# Editing a minibinder against a Microbispora anti-sigma factor antagonist

A serine at the start of a helix, flanked by an aspartate and an arginine, marks this site on an anti-sigma factor antagonist from Microbispora. The binder is a 92-residue, three-helix protein. All structures and binding effects here are predicted by computation, and none is measured in a laboratory.

Target sequence: MSVTGPRSTLKVASTVHGAAVVVRVEGDLDAGTVHLLHDELDGLWKSPGTSVIVLDVAELGFCDSRGLSELISALQRGQALNVRFMLSGVQGVLRRVLTITGLRNVFEQHPTLAEALVQATDGGSDSDSGGLFETAGGR

Starting binder: NKTFDKLFDKVPESLEDKKEAVVDNARNNIDDDEIEDLIQYLEQFVESIKEDLKDDDIDDDVMRIFMAILKFLKEIVKKLKRILRRRKKKKN

Structure prediction before any mutation:
Amino acid sequence: MSVTGPRSTLKVASTVHGAAVVVRVEGDLDAGTVHLLHDELDGLWKSPGTSVIVLDVAELGFCDSRGLSELISALQRGQALNVRFMLSGVQGVLRRVLTITGLRNVFEQHPTLAEALVQATDGGSDSDSGGLFETAGGR
Amino acid sequence: NKTFDKLFDKVPESLEDKKEAVVDNARNNIDDDEIEDLIQYLEQFVESIKEDLKDDDIDDDVMRIFMAILKFLKEIVKKLKRILRRRKKKKN
């Protein structure tokens, strides 16, 4: 009976870095918000030319079992499609979740987005668009 | 997918490796209030998994992983409650 708590939110944004796509998430990953990440990734799985997805979770503040299920599904989908799936910025609640569930070694993880992108692409060109992450008013 | 299956075969082993470290850390390095908070957090995660397992549409691979995780978390909670129980006896 959790019907009266604060509404959870999740911001999801993608930017292209060569053959890698960075998906940034901010907020809560739970039953009420997981569809936002799922739909974003679903579009990327169908996109030709993507060989690496980096899910940047540095600003993720909450993750429950439904959020964890989505991460597992993303890894499965990437393996089936030969798309490398990485996490960057694992900290706080997600680090705890992965530790207590024994899934730490299942996901490729890098401490920062910059380090993940080095592993994903060495010669990727810098884009003219610069940081495309939108600073929504909800922050 | 044979590579994905091999990764998940390691999950039970990874859980066993972590069990003693979690319990030892709780016994040696955190106080009763912190252990109580950890127990509450783990019980909430256990209940979340139980609810997900009731979903008829759950993926079979996710279900297998969640069953293993559920067993592991219940064991940890049991051991943490045992630590608290022993500490309460010494206070009284």

Each step edits the binder and is compared with the working design, the best so far.

## Step 1: N1F + I49Y

Binder N1, at the chain's tip, grazes target A80, and I49 in helix 2 grazes target S65. The pair is predicted to be severely damaging, and the starting design stays. No reliable binding arrangement emerges; a tyrosine may be too bulky beside target S65.

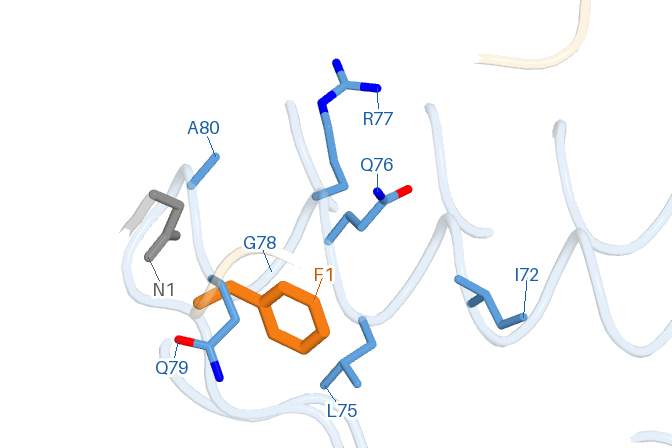
N1F overlaid on the starting pose near target Q79 and A80, with the old side chain gray, the new one orange and target residues blue. Throughout, dashed lines are the polar contacts of just the one model drawn; the description keeps to bonds found in a majority of the models.

## Step 2: K18H + F45M + K89A

Binder K18 in helix 1 brushes target T99, F45 in helix 2 packs against target S65, V97 and T101, and K89 in helix 3 makes no lasting contact. The prediction is that these edits are damaging, so they are dropped. The binder's placement becomes uncertain, leaving no contacts to explain why.

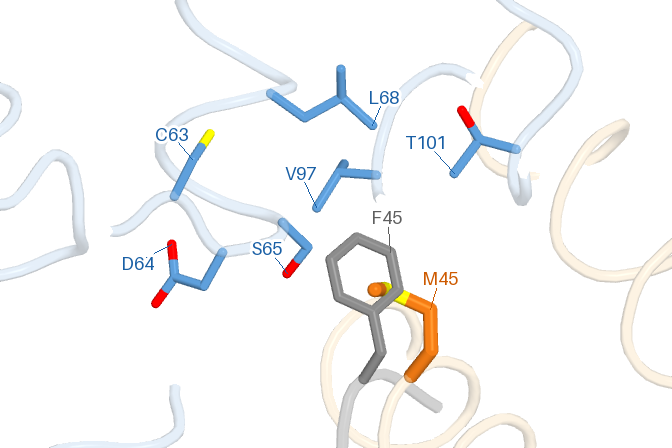
F45M beside target S65, V97 and T101.

## Step 3: V11I + F45M + D61S

Binder V11 in helix 1 lightly meets target T101, G102, L103 and V106. F45 rests on target S65, V97 and T101, while D61 in helix 3 hydrogen-bonds to target Q76. This set is predicted to be damaging and is discarded. No dependable pose results, perhaps because serine is too short to reach target Q76 or because the aromatic ring is missed.

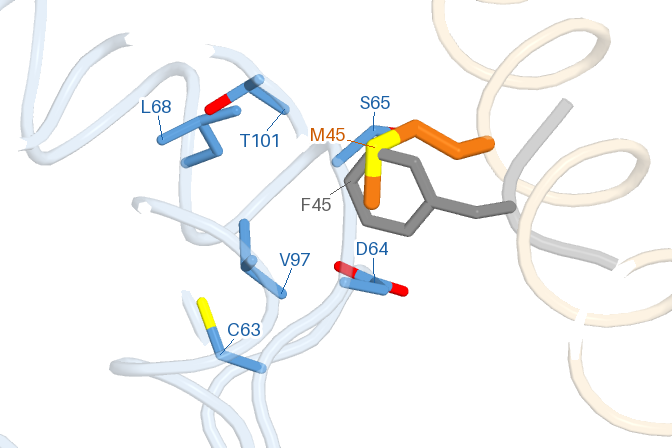
F45M among target S65, L68, V97 and T101.

## Step 4: K18I + F45M

Binder K18 skims target T99, and F45 covers target S65, V97 and T101. A heavily damaging effect is predicted, and the starting design remains. The pose is again unresolved. F45M is common to three setbacks, though it is never tested alone.

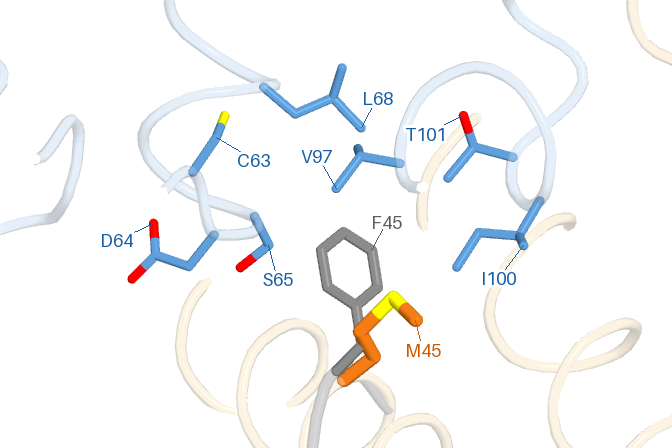
F45M overlaid on the starting pose near target S65, V97, I100 and T101.

## Step 5: V11I + K18H + Y41W

Binder V11 and K18 lightly touch the target stretch from T99 to V106, and Y41 in helix 2 lies against target R96 and I100. Together the edits are predicted to be advantageous, and all enter the working design.

W41 adds target V97 to the tyrosine's contacts. H18 hydrogen-bonds to the backbone of target T99 and packs against T99 and G102, while I11 only grazes target L103 and V106. Binder D52 also gains a salt bridge with target R66. The broader tryptophan ring plausibly covers more nonpolar surface, but the credit is shared.

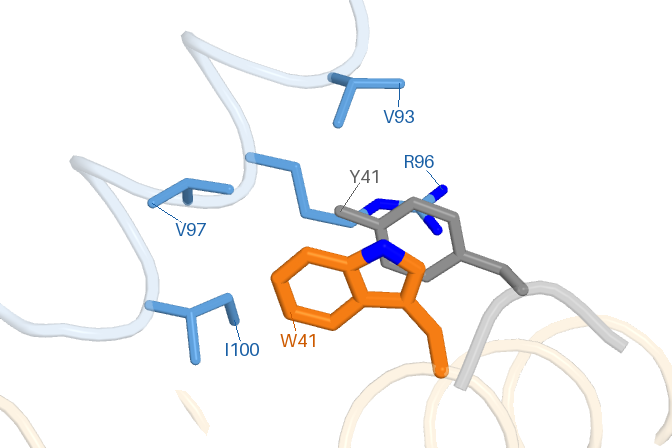
Y41W beside target V93, R96, V97 and I100.

## Step 6: L42R + V62M

Binder L42 in helix 2 leans on target I100, and V62 in helix 3 only just reaches target S69, I72 and S73. This pair is predicted to be advantageous and is carried forward.

R42 keeps the I100 contact, as arginine's long hydrocarbon stem allows. M62 settles onto target S69 and I72, suggesting that its length fills space valine leaves open. Binder T3 and F45 gain packing on target Q79 and I100, respectively, while W41 loses target V97 and F66 loses target L68.

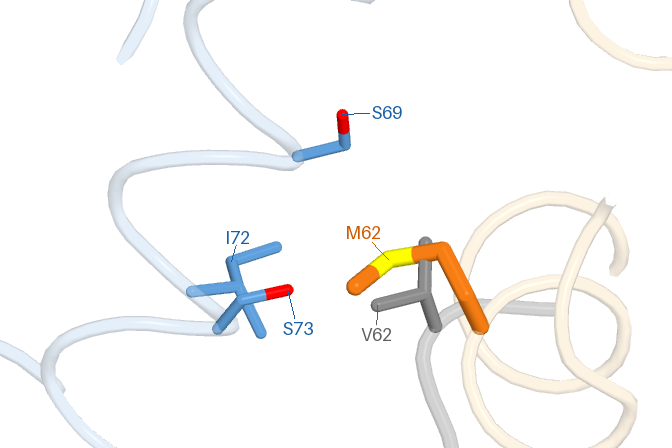
V62M beside target S69, I72 and S73.

## Step 7: S48T + M62H

Binder S48 in helix 2 makes side-chain and backbone hydrogen bonds with target S65, and M62 packs on target S69 and I72. The combination is predicted to be strongly damaging, so the working design stands.

T48 loses those bonds, possibly because its branch fits awkwardly. H62 hydrogen-bonds to target S69 and meets S73 but leaves I72. The new polar contacts seem a poor exchange.

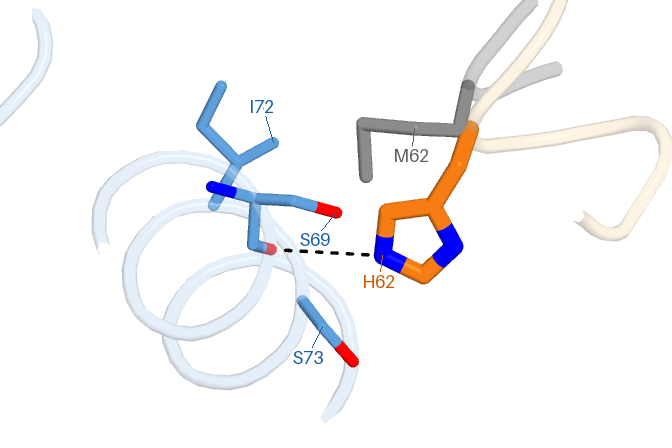
M62H beside target S69, I72 and S73.

## Step 8: L7M + L15S + I69L

In helix 1, binder L7 rests on target L75 and L15 on target G102; in helix 3, I69 meets target T101. The predicted effect is very damaging, and none is kept.

M7 adds target V106 and L69 retains T101, but S15 loses contact. Glycine leaves backbone exposed for a large side chain to cover, so shrinking binder position 15 is a plausible cause.

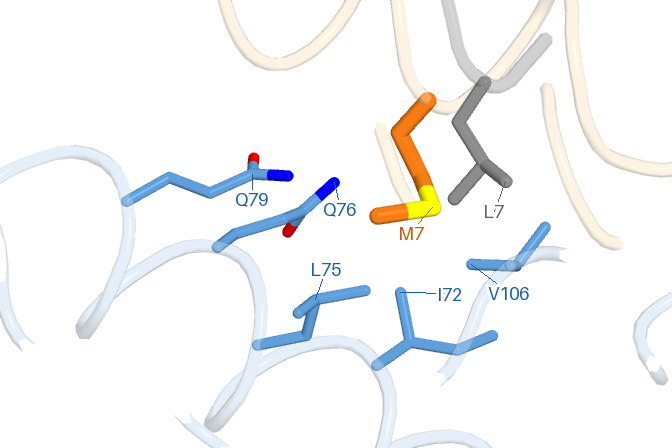
L7M near target L75, Q76 and V106.

## Step 9: T3N + F45Y

Binder T3, in the opening loop, touches target Q79. F45 now spans target D64, S65, L68, V97, I100 and T101. These edits are predicted to be damaging and are set aside.

N3 lets go of the target. Y45 keeps the ring's contacts and adds hydrogen bonds to the backbone of target D64 and S65. Those bonds may not repay the cost of burying a hydroxyl, or the lost Q79 contact may matter more.

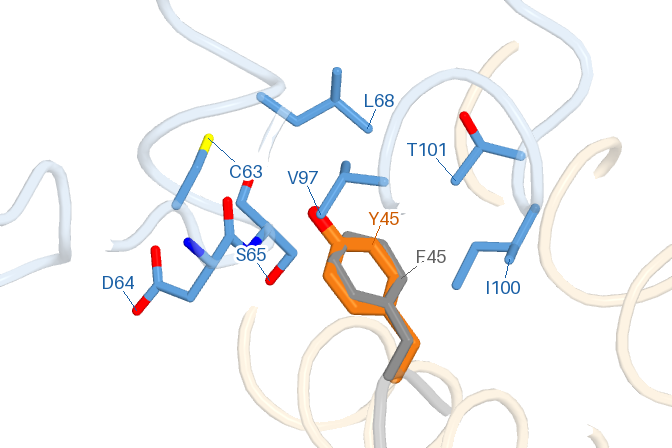
F45Y near target D64, S65, L68 and V97.

## Step 10: F45M + D56P

Binder F45 holds the same broad patch, while D56, in the loop between helices 2 and 3, has no steady target partner. The pair is predicted to be advantageous and joins the working design.

M45 packs only against target S65 and V97, and P56 stays off the interface. Binder W41 gains packing on target I100, and F72 on target G102. Proline may stiffen the loop, or methionine may suit the neighbors acquired since steps 2 to 4. Either way, the value of F45M appears to depend on its company.

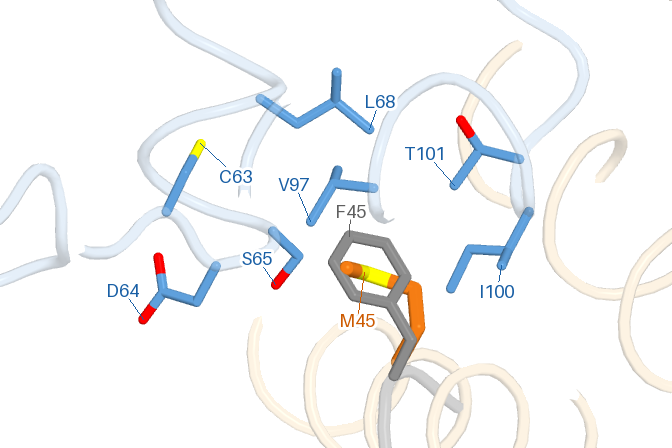
F45M near target S65, V97, I100 and T101.

## Step 11: D37S + R42E + I65M

Binder D37 in helix 2 forms a salt bridge with target R96. R42 packs on target I100 and hydrogen-bonds to its backbone, and I65 in helix 3 sits on target I72. Prediction marks the set as severely damaging, and it is dropped.

No trustworthy pose remains. Serine cannot supply the charge that pairs with R96, and glutamate cannot donate arginine's hydrogen bond, so both are suspects.

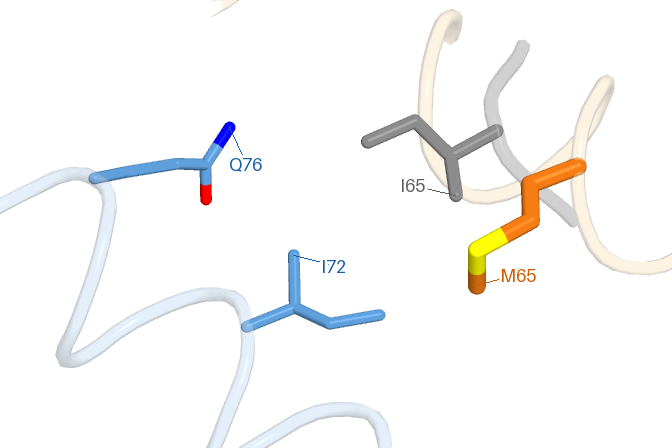
I65M beside target I72 and Q76.

## Step 12: D52Q + M62D + F72N

Binder D52 in helix 2 hydrogen-bonds to target S65 and the R66 backbone. M62 covers target S69, I72 and S73, and F72 in helix 3 covers target T101 and G102. The trio is predicted to be highly damaging, leaving the working design unchanged.

Q52 preserves the bonds and adds one to target S69. However, D62 makes only glancing contact, N72 makes none, and binder D37 loses its salt bridge. Replacing two nonpolar side chains with short polar ones probably costs too much packing.

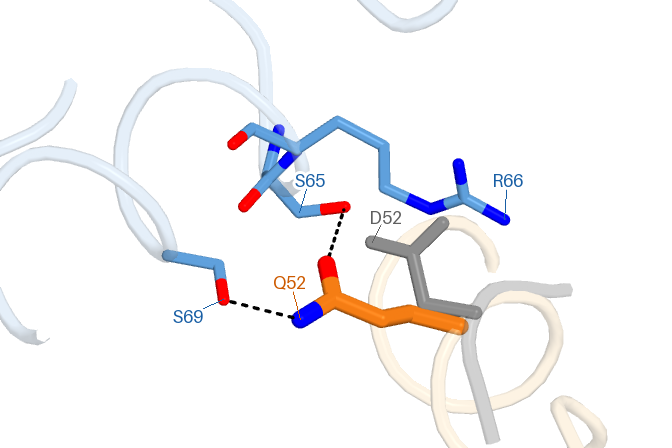
D52Q beside target S65, R66 and S69.

## Step 13: F4K + I49V + D52E

Binder F4, in the opening loop, brushes target Q76, I49 brushes target S65, and D52 bonds to target S65 and R66. A sharply damaging result is predicted, and the edits are discarded. The complex has no well-defined arrangement. Glutamate may overshoot aspartate's hydrogen-bond geometry, though the other edits could equally be responsible.

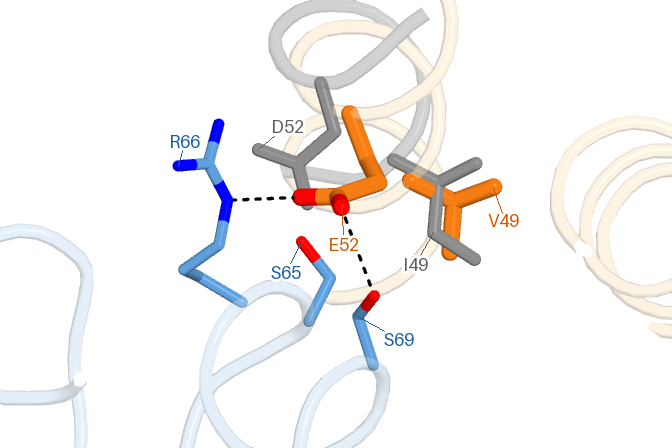
D52E + I49V near target S65, R66 and S69.

## Step 14: D37N + I69V

Binder D37 pairs with target R96, and I69 packs against target T101. The two edits are predicted to be damaging and are not kept.

V69 retains T101 and adds target L103, but N37 loses the salt bridge. Binder M45 gains packing as L7, W41 and D52 lose some. Asparagine resembles aspartate in shape, which suggests that charge matters here.

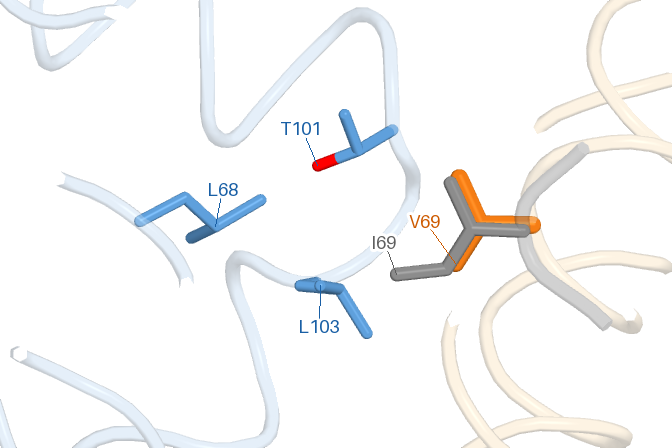
I69V beside target L68, T101 and L103.

## Step 15: L15H + E34D + I65T

Binder L15 lies over target G102, E34 in helix 2 has no stable partner, and I65 rests on target I72. This combination is predicted to be deeply damaging, so the working design holds. The binder finds no convincing placement, perhaps because two nonpolar contact residues turn polar at once.

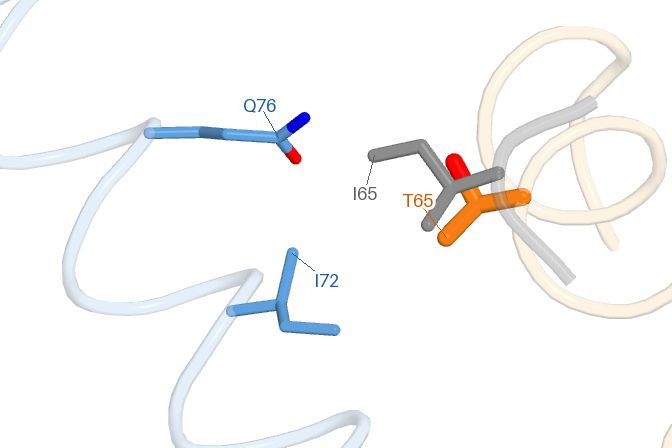
I65T beside target I72 and Q76.

## Step 16: V22I + S48Q + F66M

Binder V22 in helix 1 is off the interface, S48 hydrogen-bonds to target S65, and F66 in helix 3 packs on target S65 and S69. The set is predicted to be advantageous and is adopted.

Q48 packs against target S65 and bonds to its backbone, a reach that threonine may lack. I22 stays away from the target, and M66 touches it only lightly. Binder L73 gains target T101, while D52 loses its bond to the target R66 backbone. These mixed changes do not clearly explain the gain.

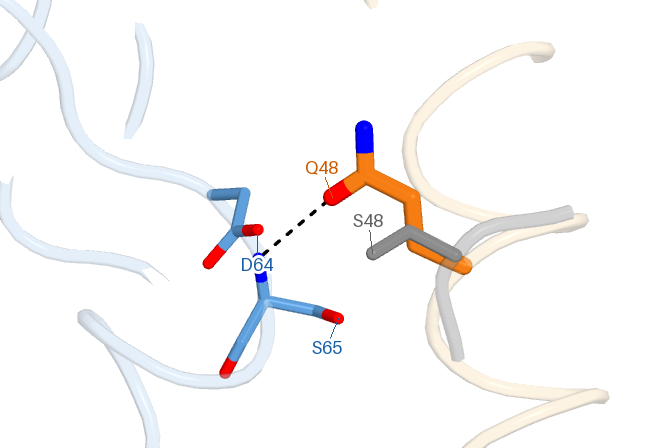
S48Q beside target D64 and S65.

## The resulting design

The step 16 design is the best overall, with a confident modelled interface and far better predicted binding than the start. It carries V11I + K18H + V22I + Y41W + L42R + F45M + S48Q + D56P + V62M + F66M.

Final binder: NKTFDKLFDKIPESLEDHKEAIVDNARNNIDDDEIEDLIQWREQMVEQIKEDLKDPDIDDDMMRIMMAILKFLKEIVKKLKRILRRRKKKKN

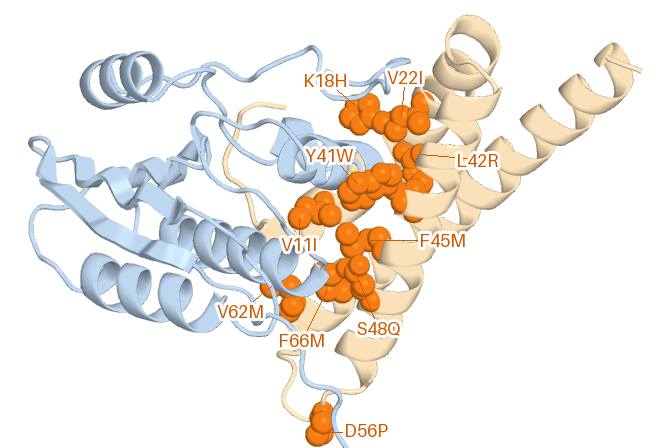
The whole final complex, with the target pale blue, the binder pale orange and side chains that differ from the start as orange spheres.

## What this target wants

The predictions favor broad nonpolar cover. Binder W41 lies over target V93, R96 and I100, and M45 over target S65 and V97. Binder M62 and I65 cover target I72; I69, F72 and L73 gather on target T101; and L15 and F72 cover target G102. Binder L7 and I11 extend the patch to target L75, L103 and V106.

Specific polar partners are favored around that surface: acidic binder D37 and E34 for target R96, R42 for the target I100 backbone, and Q48 and D52 for target S65.

The predictions argue against removing the charge at binder position 37 or putting small or polar residues at 15, 62, 65 and 72. Extra hydrogen bonds do not rescue variants that lose contacts elsewhere. Because every step combines edits, these preferences remain inferences, and an edit such as F45M can fare differently in another background.